Q: The target is a glyoxalase from Bacteroidota, or possibly one domain of it: MNRTDKIKACRPHITIKECKNTSGEEQFQNQVLRPILKFQNELLIKLFLSNCKTYKINFTEFSSEEKYEYIDNIFKKDFKIRASFIGTVIALLTLEEFEKYSVNQQLYNKRIIQMLAERLKNQTA

The starting minibinder is: MSEEFKELFKKLIEGFKKEDSDVVGSVLMTIMFKIAEVEDLKELLELIDEIIAEVKKEGKKKKDKEFTESLISALEDLKEAVKAALAQ

A model of the two together, with the target as the first chain:
Amino acid sequence: MNRTDKIKACRPHITIKECKNTSGEEQFQNQVLRPILKFQNELLIKLFLSNCKTYKINFTEFSSEEKYEYIDNIFKKDFKIRASFIGTVIALLTLEEFEKYSVNQQLYNKRIIQMLAERLKNQTA
Amino acid sequence: MSEEFKELFKKLIEGFKKEDSDVVGSVLMTIMFKIAEVEDLKELLELIDEIIAEVKKEGKKKKDKEFTESLISALEDLKEAVKAALAQ
């Protein structure tokens, strides 16, 4: 079984409501990036909390509003954290999918960060 | 040093001046992925030092010190990785 087959087999099947006017970029987000984020979910949460400990941030003591603001701020402004979390997602792309990602890397990085922040807010705040 | 890296660092500075975190973050990632292709690590190290100095200079003009400090920290880590590769 080659790498492409193994990677696709690891992804959860996600039933996403597709609008018939969905762009190719939105299709890639929904069919590739979201399944990867779901597969990586527990690791991403642990990585985020481990990062908070390393930075000596008492995240669990924040109010829900403070948690939302911290998550938005860190993923917007901390370029090492951005690169680390994006890396966990792109590592699970097939080579063909990486080619598609590379054509519009800036857009997809932005979408990955938005979905990561949303996912963390929903599960830790 | 290839013209590609000089152009990437130019885009980084332009994005930083505009406070565009998506551009800065994506360009920085591209630089990190391409480091393995660099033939002259000493020249790259000198360029990183120049860019850190430019970010510090431009950052003094900005209200968002956290944004500036985060970019400097990422560039310092990049510098350390290049230094480690040179020591091999």

A: Every structure and binding outcome here is a computed prediction, with no experiment behind it.

Q: What's the likely effect of the binder mutations D64N, E66R and L71T?

A: Likely a loss in binding. In the starting binder, loop residue Asp64 forms a salt bridge with the target's Lys77. On helix 4, Glu66 hydrogen-bonds to the target's Asn73, and Leu71 rests against its Phe79. The variant has no reliable placement on the target. Losing negative charge near a lysine and greasy bulk near a phenylalanine could both contribute. The starting design remains the parent sequence.

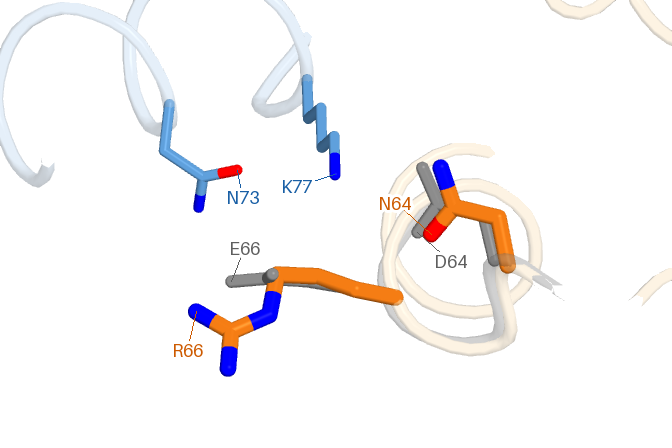
E66R and D64N overlaid on the parent's pose near the target's Asn73 and Lys77, with old side chains gray, new ones orange and target residues blue. Here and below, any dashes link polar atoms that lie close in one sampled model; some don't hold up in repeat predictions, and the text doesn't count them.

Q: Rate L71F: helps, hurts, or neutral?

A: It helps predicted binding. Like the leucine, Phe71 lies against the target's Phe79, and its ring may offer a broader nonpolar surface. The binder's Ala74 now meets Phe79 too, while its Phe33 loses its packing with the target's Ile90. L71F enters the parent sequence.

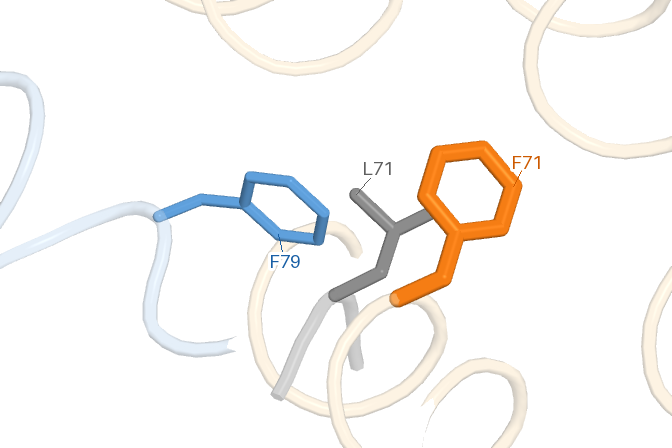
L71F beside the target's Phe79.

Q: Does the variant with V24I, A36P and F67Y outperform the parent sequence?

A: Yes, by a wide predicted margin. Ile24, on helix 2, keeps the valine's contact with the target's Phe79. On helix 4, Phe67 meets only that ring, whereas Tyr67 also lies along the target's Lys76 and Lys77. Position 36 makes no lasting contact either way. The binder also gains a salt bridge from Glu19 to Lys76 and a contact from Ser21 to Phe79. Tyrosine's polar-tipped ring plausibly suits a patch mixing lysines with an aromatic, though no mutation is isolated. All three carry forward.

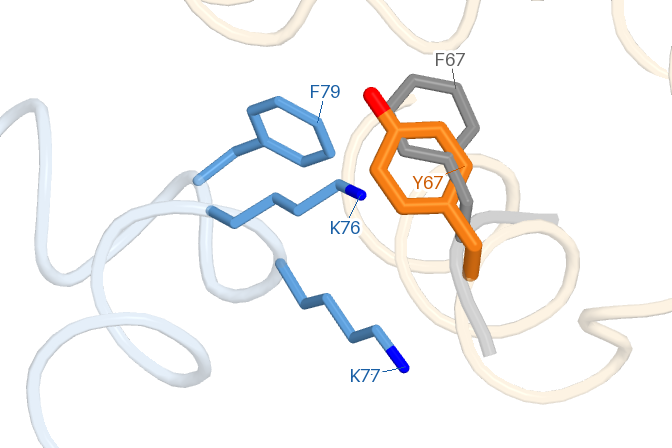
F67Y with the target's Lys76, Lys77 and Phe79.

Q: What happens to binding if we go with S26T and F71L?

A: It is predicted to improve. On helix 2, Thr26 keeps the serine's hydrogen bond to the target's Asn109 and its contact with Gln106, and adds Gln105, perhaps through its extra methyl group. The restored Leu71 still meets Phe79, and the binder's Asp77 settles against the target's Lys80. Phenylalanine at 71 is evidently dispensable in this setting, although the gain belongs to the pair. Both join the parent sequence.

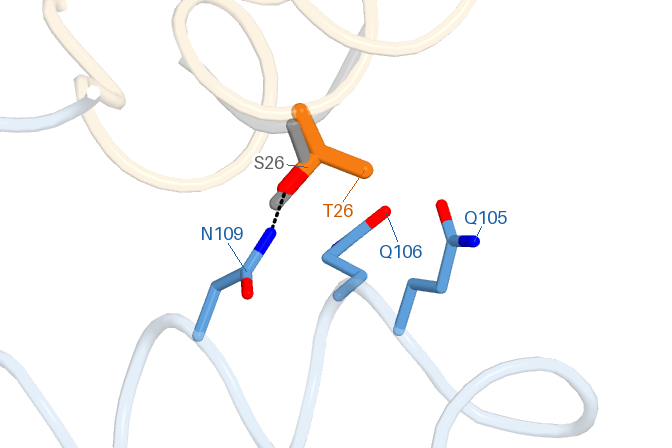
S26T with the target's Gln105, Gln106 and Asn109.

Q: Can you tell me whether S21Y, L28I and E66H together improve or worsen binding?

A: They worsen predicted binding sharply. Ser21, on helix 2, makes backbone-mediated hydrogen bonds with the target's Lys76 and Arg82. Tyr21 loses them, though it lies against Lys76, Lys77 and Phe79. Ile28 keeps the leucine's contact with Phe79. Glu66 by now forms a salt bridge with Lys77, whereas His66 only grazes the target's Ile74 and Asp78.

The binder's Glu19 also loses its bridge, and its Tyr67 leaves both lysines. New hydrogen bonds from its Ser70 and Ser73 apparently cannot compensate. The parent sequence stays.

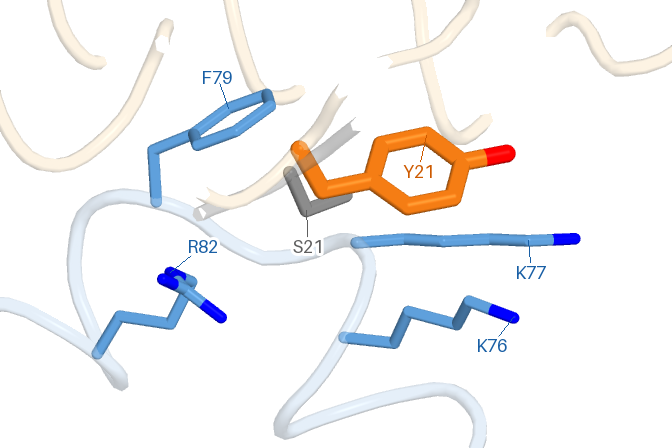
S21Y with the target's Lys76, Lys77, Phe79 and Arg82.

Q: Where does the D22Y variant land relative to the parent sequence?

A: Far below it in predicted binding. Asp22, on helix 2, forms a salt bridge with the target's Arg82 and sits against Lys110. With tyrosine, no dependable bound arrangement emerges. A small acid seems to suit this basic spot much better than a bulky neutral ring, so Asp22 stays.

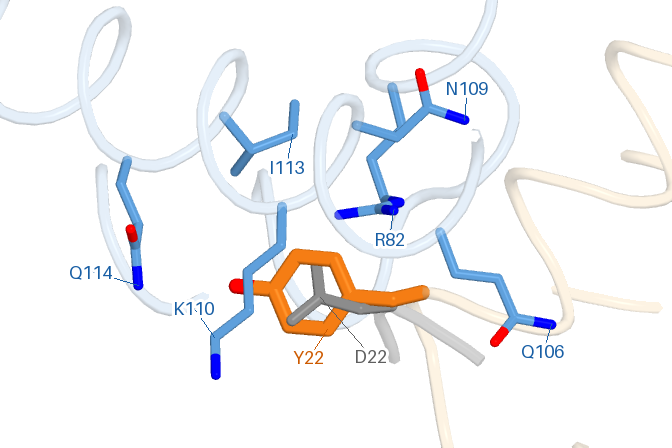
D22Y amid target residues including Arg82, Asn109 and Lys110.

Q: What's the likely effect of I31V, L45I and K83E?

A: Likely no real change in binding. These positions, on helices 2, 3 and 4 respectively, have no persistent contact with the target before or after, which may be why even a charge reversal is tolerated. None is kept.

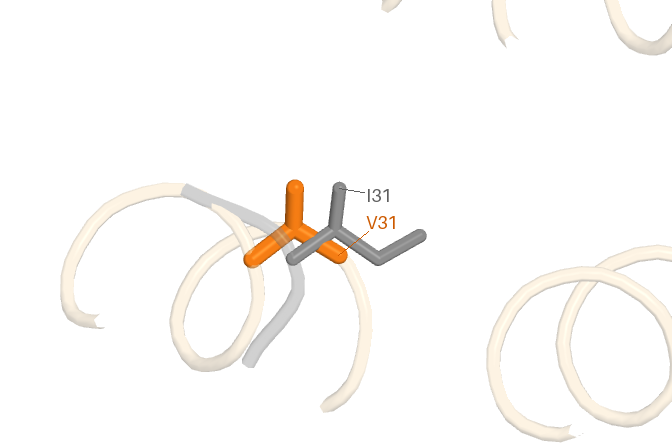
I31V, with no target residue near enough to draw.

Q: Rate M32E, I51V and S70F together: helps, hurts, or neutral?

A: The combination helps predicted binding. Ser70, on helix 4, only brushes the target's Lys77 and Phe79, while Phe70 rests against Lys77 and Asp78. A ring can cover the hydrocarbon stretch of a lysine, making this a plausible source of the gain. Positions 32 and 51 make no regular target contact, but their share cannot be separated. All three enter the parent sequence.

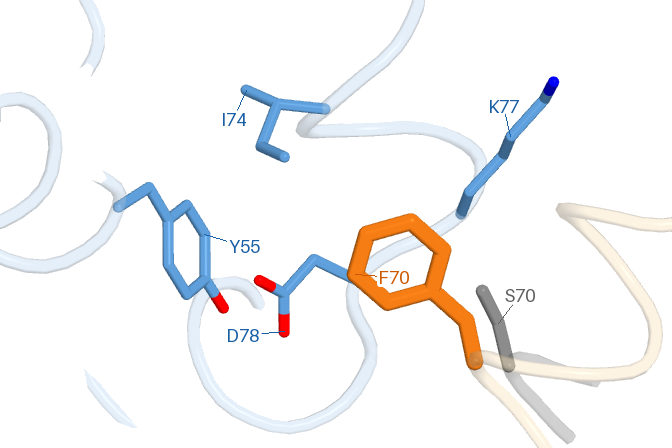
S70F with the target's Tyr55, Ile74, Lys77 and Asp78.

Q: Does the variant with D22Y and D64E outperform the parent sequence?

A: No, it is predicted to underperform badly. In the parent, Asp22 pairs with the target's Arg82 and Asp64 with its Lys77, while the variant cannot be placed with confidence. D22Y alone already has this effect in the earlier parent, so we learn little about the longer acid at 64. Neither is kept.

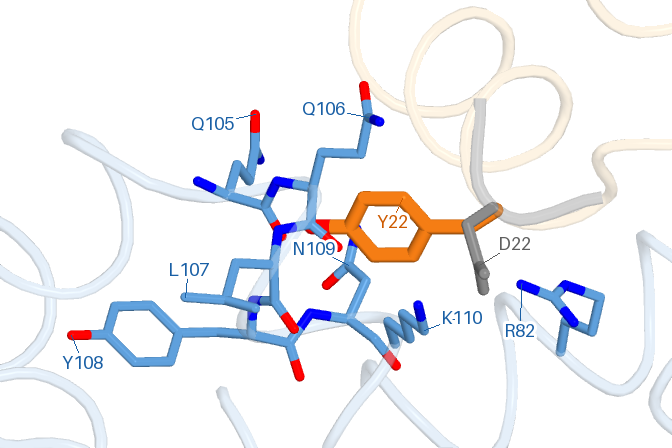
D22Y overlaid on the parent's pose, near target residues including Arg82 and Lys110.

Q: What happens to binding if we go with Y67D?

A: Predicted binding gets much weaker. Tyr67 spans the target's Lys76, Lys77 and Phe79, and with aspartate the complex becomes uncertain. An acid might look attractive beside lysines, but this position probably needs a ring's broad surface, which both phenylalanine and tyrosine provide. Tyr67 stays.

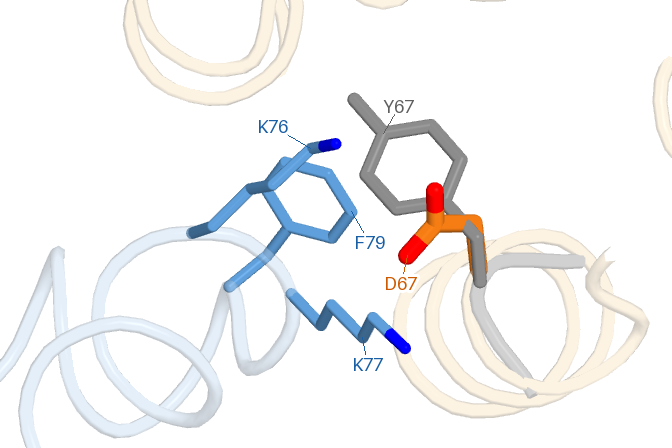
Y67D overlaid on the parent's pose, with the target's Lys76, Lys77 and Phe79.

Q: Can you tell me whether E66R alone improves or worsens binding?

A: It greatly worsens predicted binding. Glu66 lies against the target's Lys77 and forms a salt bridge with it, and the arginine variant finds no trustworthy pose. Replacing attraction with repulsion is the likely cause. That fits the earlier variants with arginine or histidine here, which also give up the negative charge. Glu66 stays.

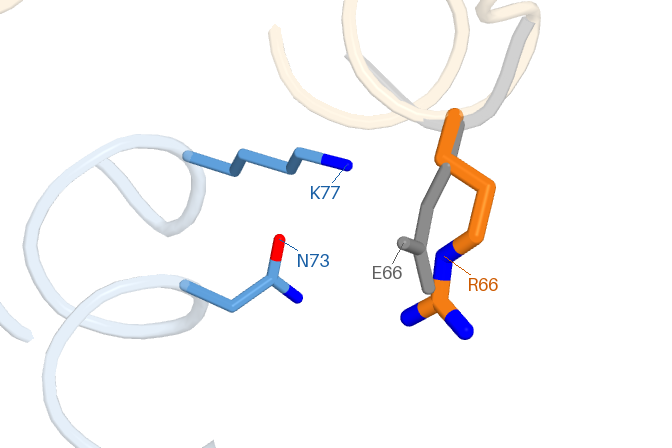
E66R overlaid on the parent's pose, near the target's Asn73 and Lys77.

Q: Where does the E80A variant land relative to the parent sequence?

A: On par in predicted binding. Neither glutamate nor alanine at this helix 4 position holds a contact with the target. A hydrogen bond appears between the binder's Ser73 and the target's Lys80, without evident benefit. The parent sequence is unchanged.

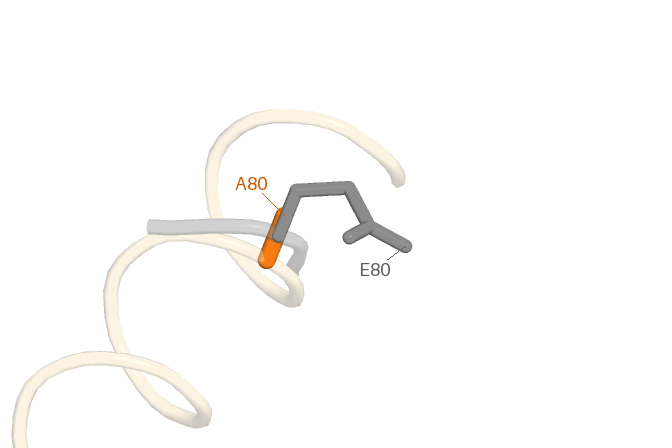
E80A, with no target residue within drawing range.

Q: What's the likely effect of E19Q, F33Y and A74V?

A: Likely a large loss in binding. In the parent, loop residue Glu19 pairs with the target's Lys76, Phe33 skims its Ile90 and Gln105, and Ala74 nestles against its Phe79. The variant's placement is unresolved. Glutamine cannot make the salt bridge, and valine may crowd Phe79, but no single cause can be picked out. None carries forward.

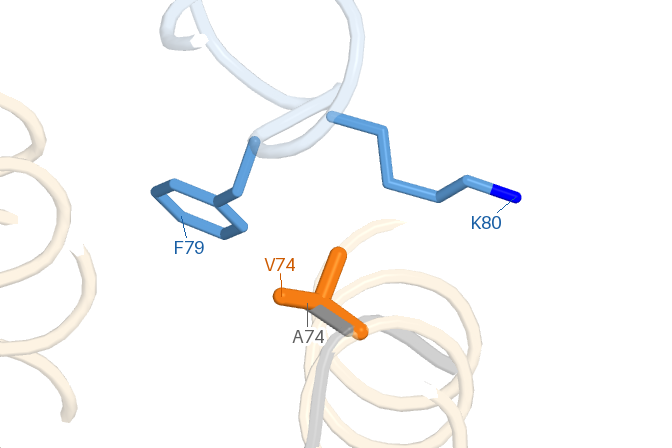
A74V overlaid on the parent's pose, beside the target's Phe79 and Lys80.

Q: Rate V23D, G25P and M29L together: helps, hurts, or neutral?

A: They hurt predicted binding severely. All lie on helix 2, where Val23 grazes the target's Gln106, Gly25 grazes its Phe79, and Met29 presses against its Ala83 and Ile86. No convincing complex emerges for the variant. Proline may distort the helix, and branched leucine may fit less well than flexible methionine. The parent sequence stays.

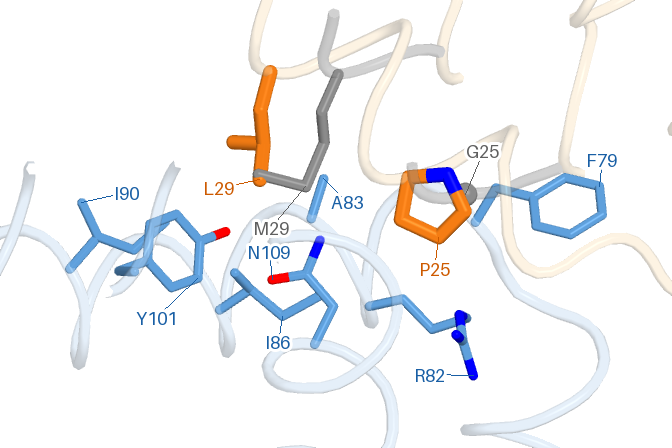
M29L and G25P amid target residues including Phe79, Ala83 and Ile86.

Q: Does the M29T variant outperform the parent sequence?

A: No, its predicted binding is far poorer. Met29 reaches the target's nonpolar Ala83 and Ile86, and substituting threonine is enough to leave the pose undetermined. Threonine is probably too short and polar for that patch. Met29 stays.

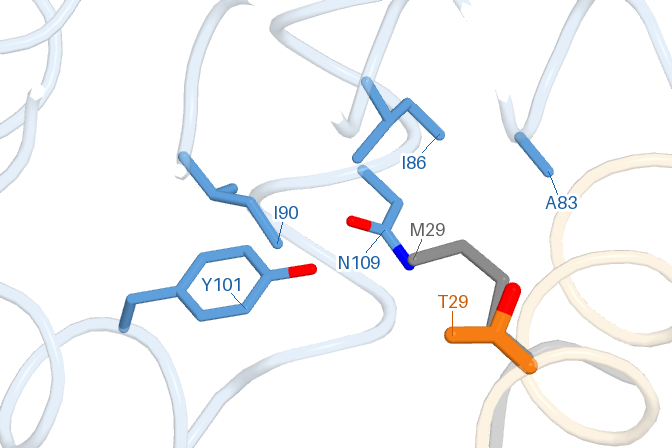
M29T overlaid on the parent's pose, near target residues including Ala83, Ile86 and Ile90.

Q: What happens to binding if we go with K11E, D64Q and L71Y?

A: It is expected to weaken greatly. In the parent, Lys11 on helix 1 just brushes the target's Gln106, Asp64 pairs with its Lys77, and Leu71 meets its Phe79. The variant has no well-defined bound position. Glutamine removes the charge at 64, and tyrosine may bury a hydroxyl where nonpolar leucine and phenylalanine both fit, but these effects are entangled. None is kept.

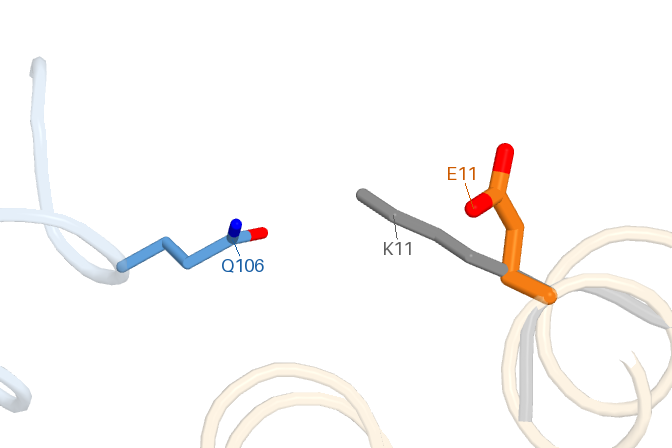
K11E overlaid on the parent's pose, near the target's Gln106.

Q: Can you tell me whether F33L, E80A and V82A together improve or worsen binding?

A: Neither; the prediction looks neutral. Leu33, on helix 2, gives up the phenylalanine's faint contacts with the target's Ile90 and Gln105, suggesting they contribute little. Binder positions 80 and 82 have no sustained target contact either way. The parent sequence stands.

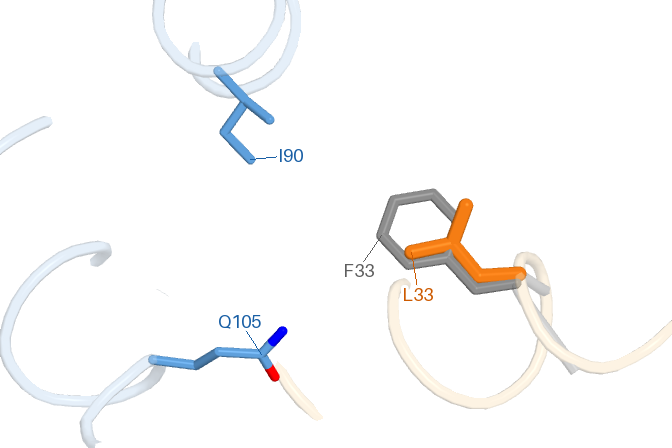
F33L with the target's Ile90 and Gln105.

Q: Which design comes out best overall?

A: The one carrying V24I, S26T, M32E, A36P, I51V, F67Y and S70F, with position 71 back at leucine. Its interface is modelled with confidence, and its predicted binding is far better than the starting design's.

Its sequence is: MSEEFKELFKKLIEGFKKEDSDVIGTVLMTIEFKIPEVEDLKELLELIDEVIAEVKKEGKKKKDKEYTEFLISALEDLKEAVKAALAQ

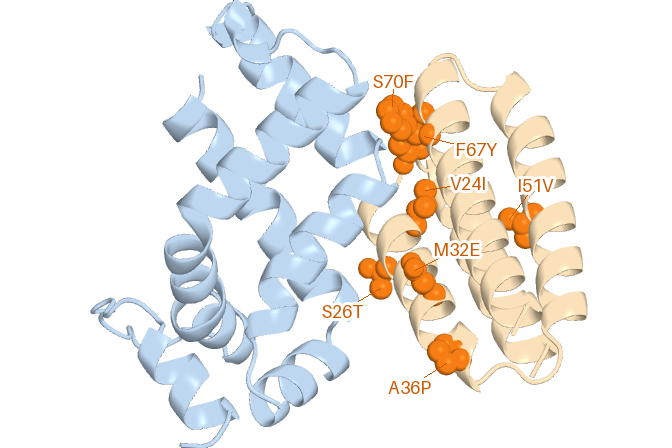
The final complex, with the target pale blue, the binder pale orange and side chains that differ from the start as orange spheres.

Q: What does this target want from a binder?

A: The predictions favor a largely nonpolar cradle around the target's Phe79, built from the binder's Ile24, Leu28, Tyr67, Leu71 and Ala74. The best design has rings at 67 and 70 lying against the target's Lys77, and a long, flexible Met29 reaching its Ala83 and Ile86.

Around that core, they favor acids facing the target's basic residues: the binder's Glu19 to Lys76, Asp22 to Arg82, Asp64 and Glu66 to Lys77, and Asp77 to Lys80. Small polar side chains at binder positions 21 and 26 complete the interface, with Thr26 hydrogen-bonding to the target's Asn109.

The clearest things to avoid, each very costly to predicted binding on its own, are tyrosine at 22, threonine at 29, arginine at 66 and aspartate at 67. Bulk at 21, proline at 25, polar side chains at 71 and loss of charge at 19 or 64 are suspect, but appear only alongside other mutations. Conservative or surface changes at binder positions 31, 33, 45, 80, 82 and 83 make little predicted difference.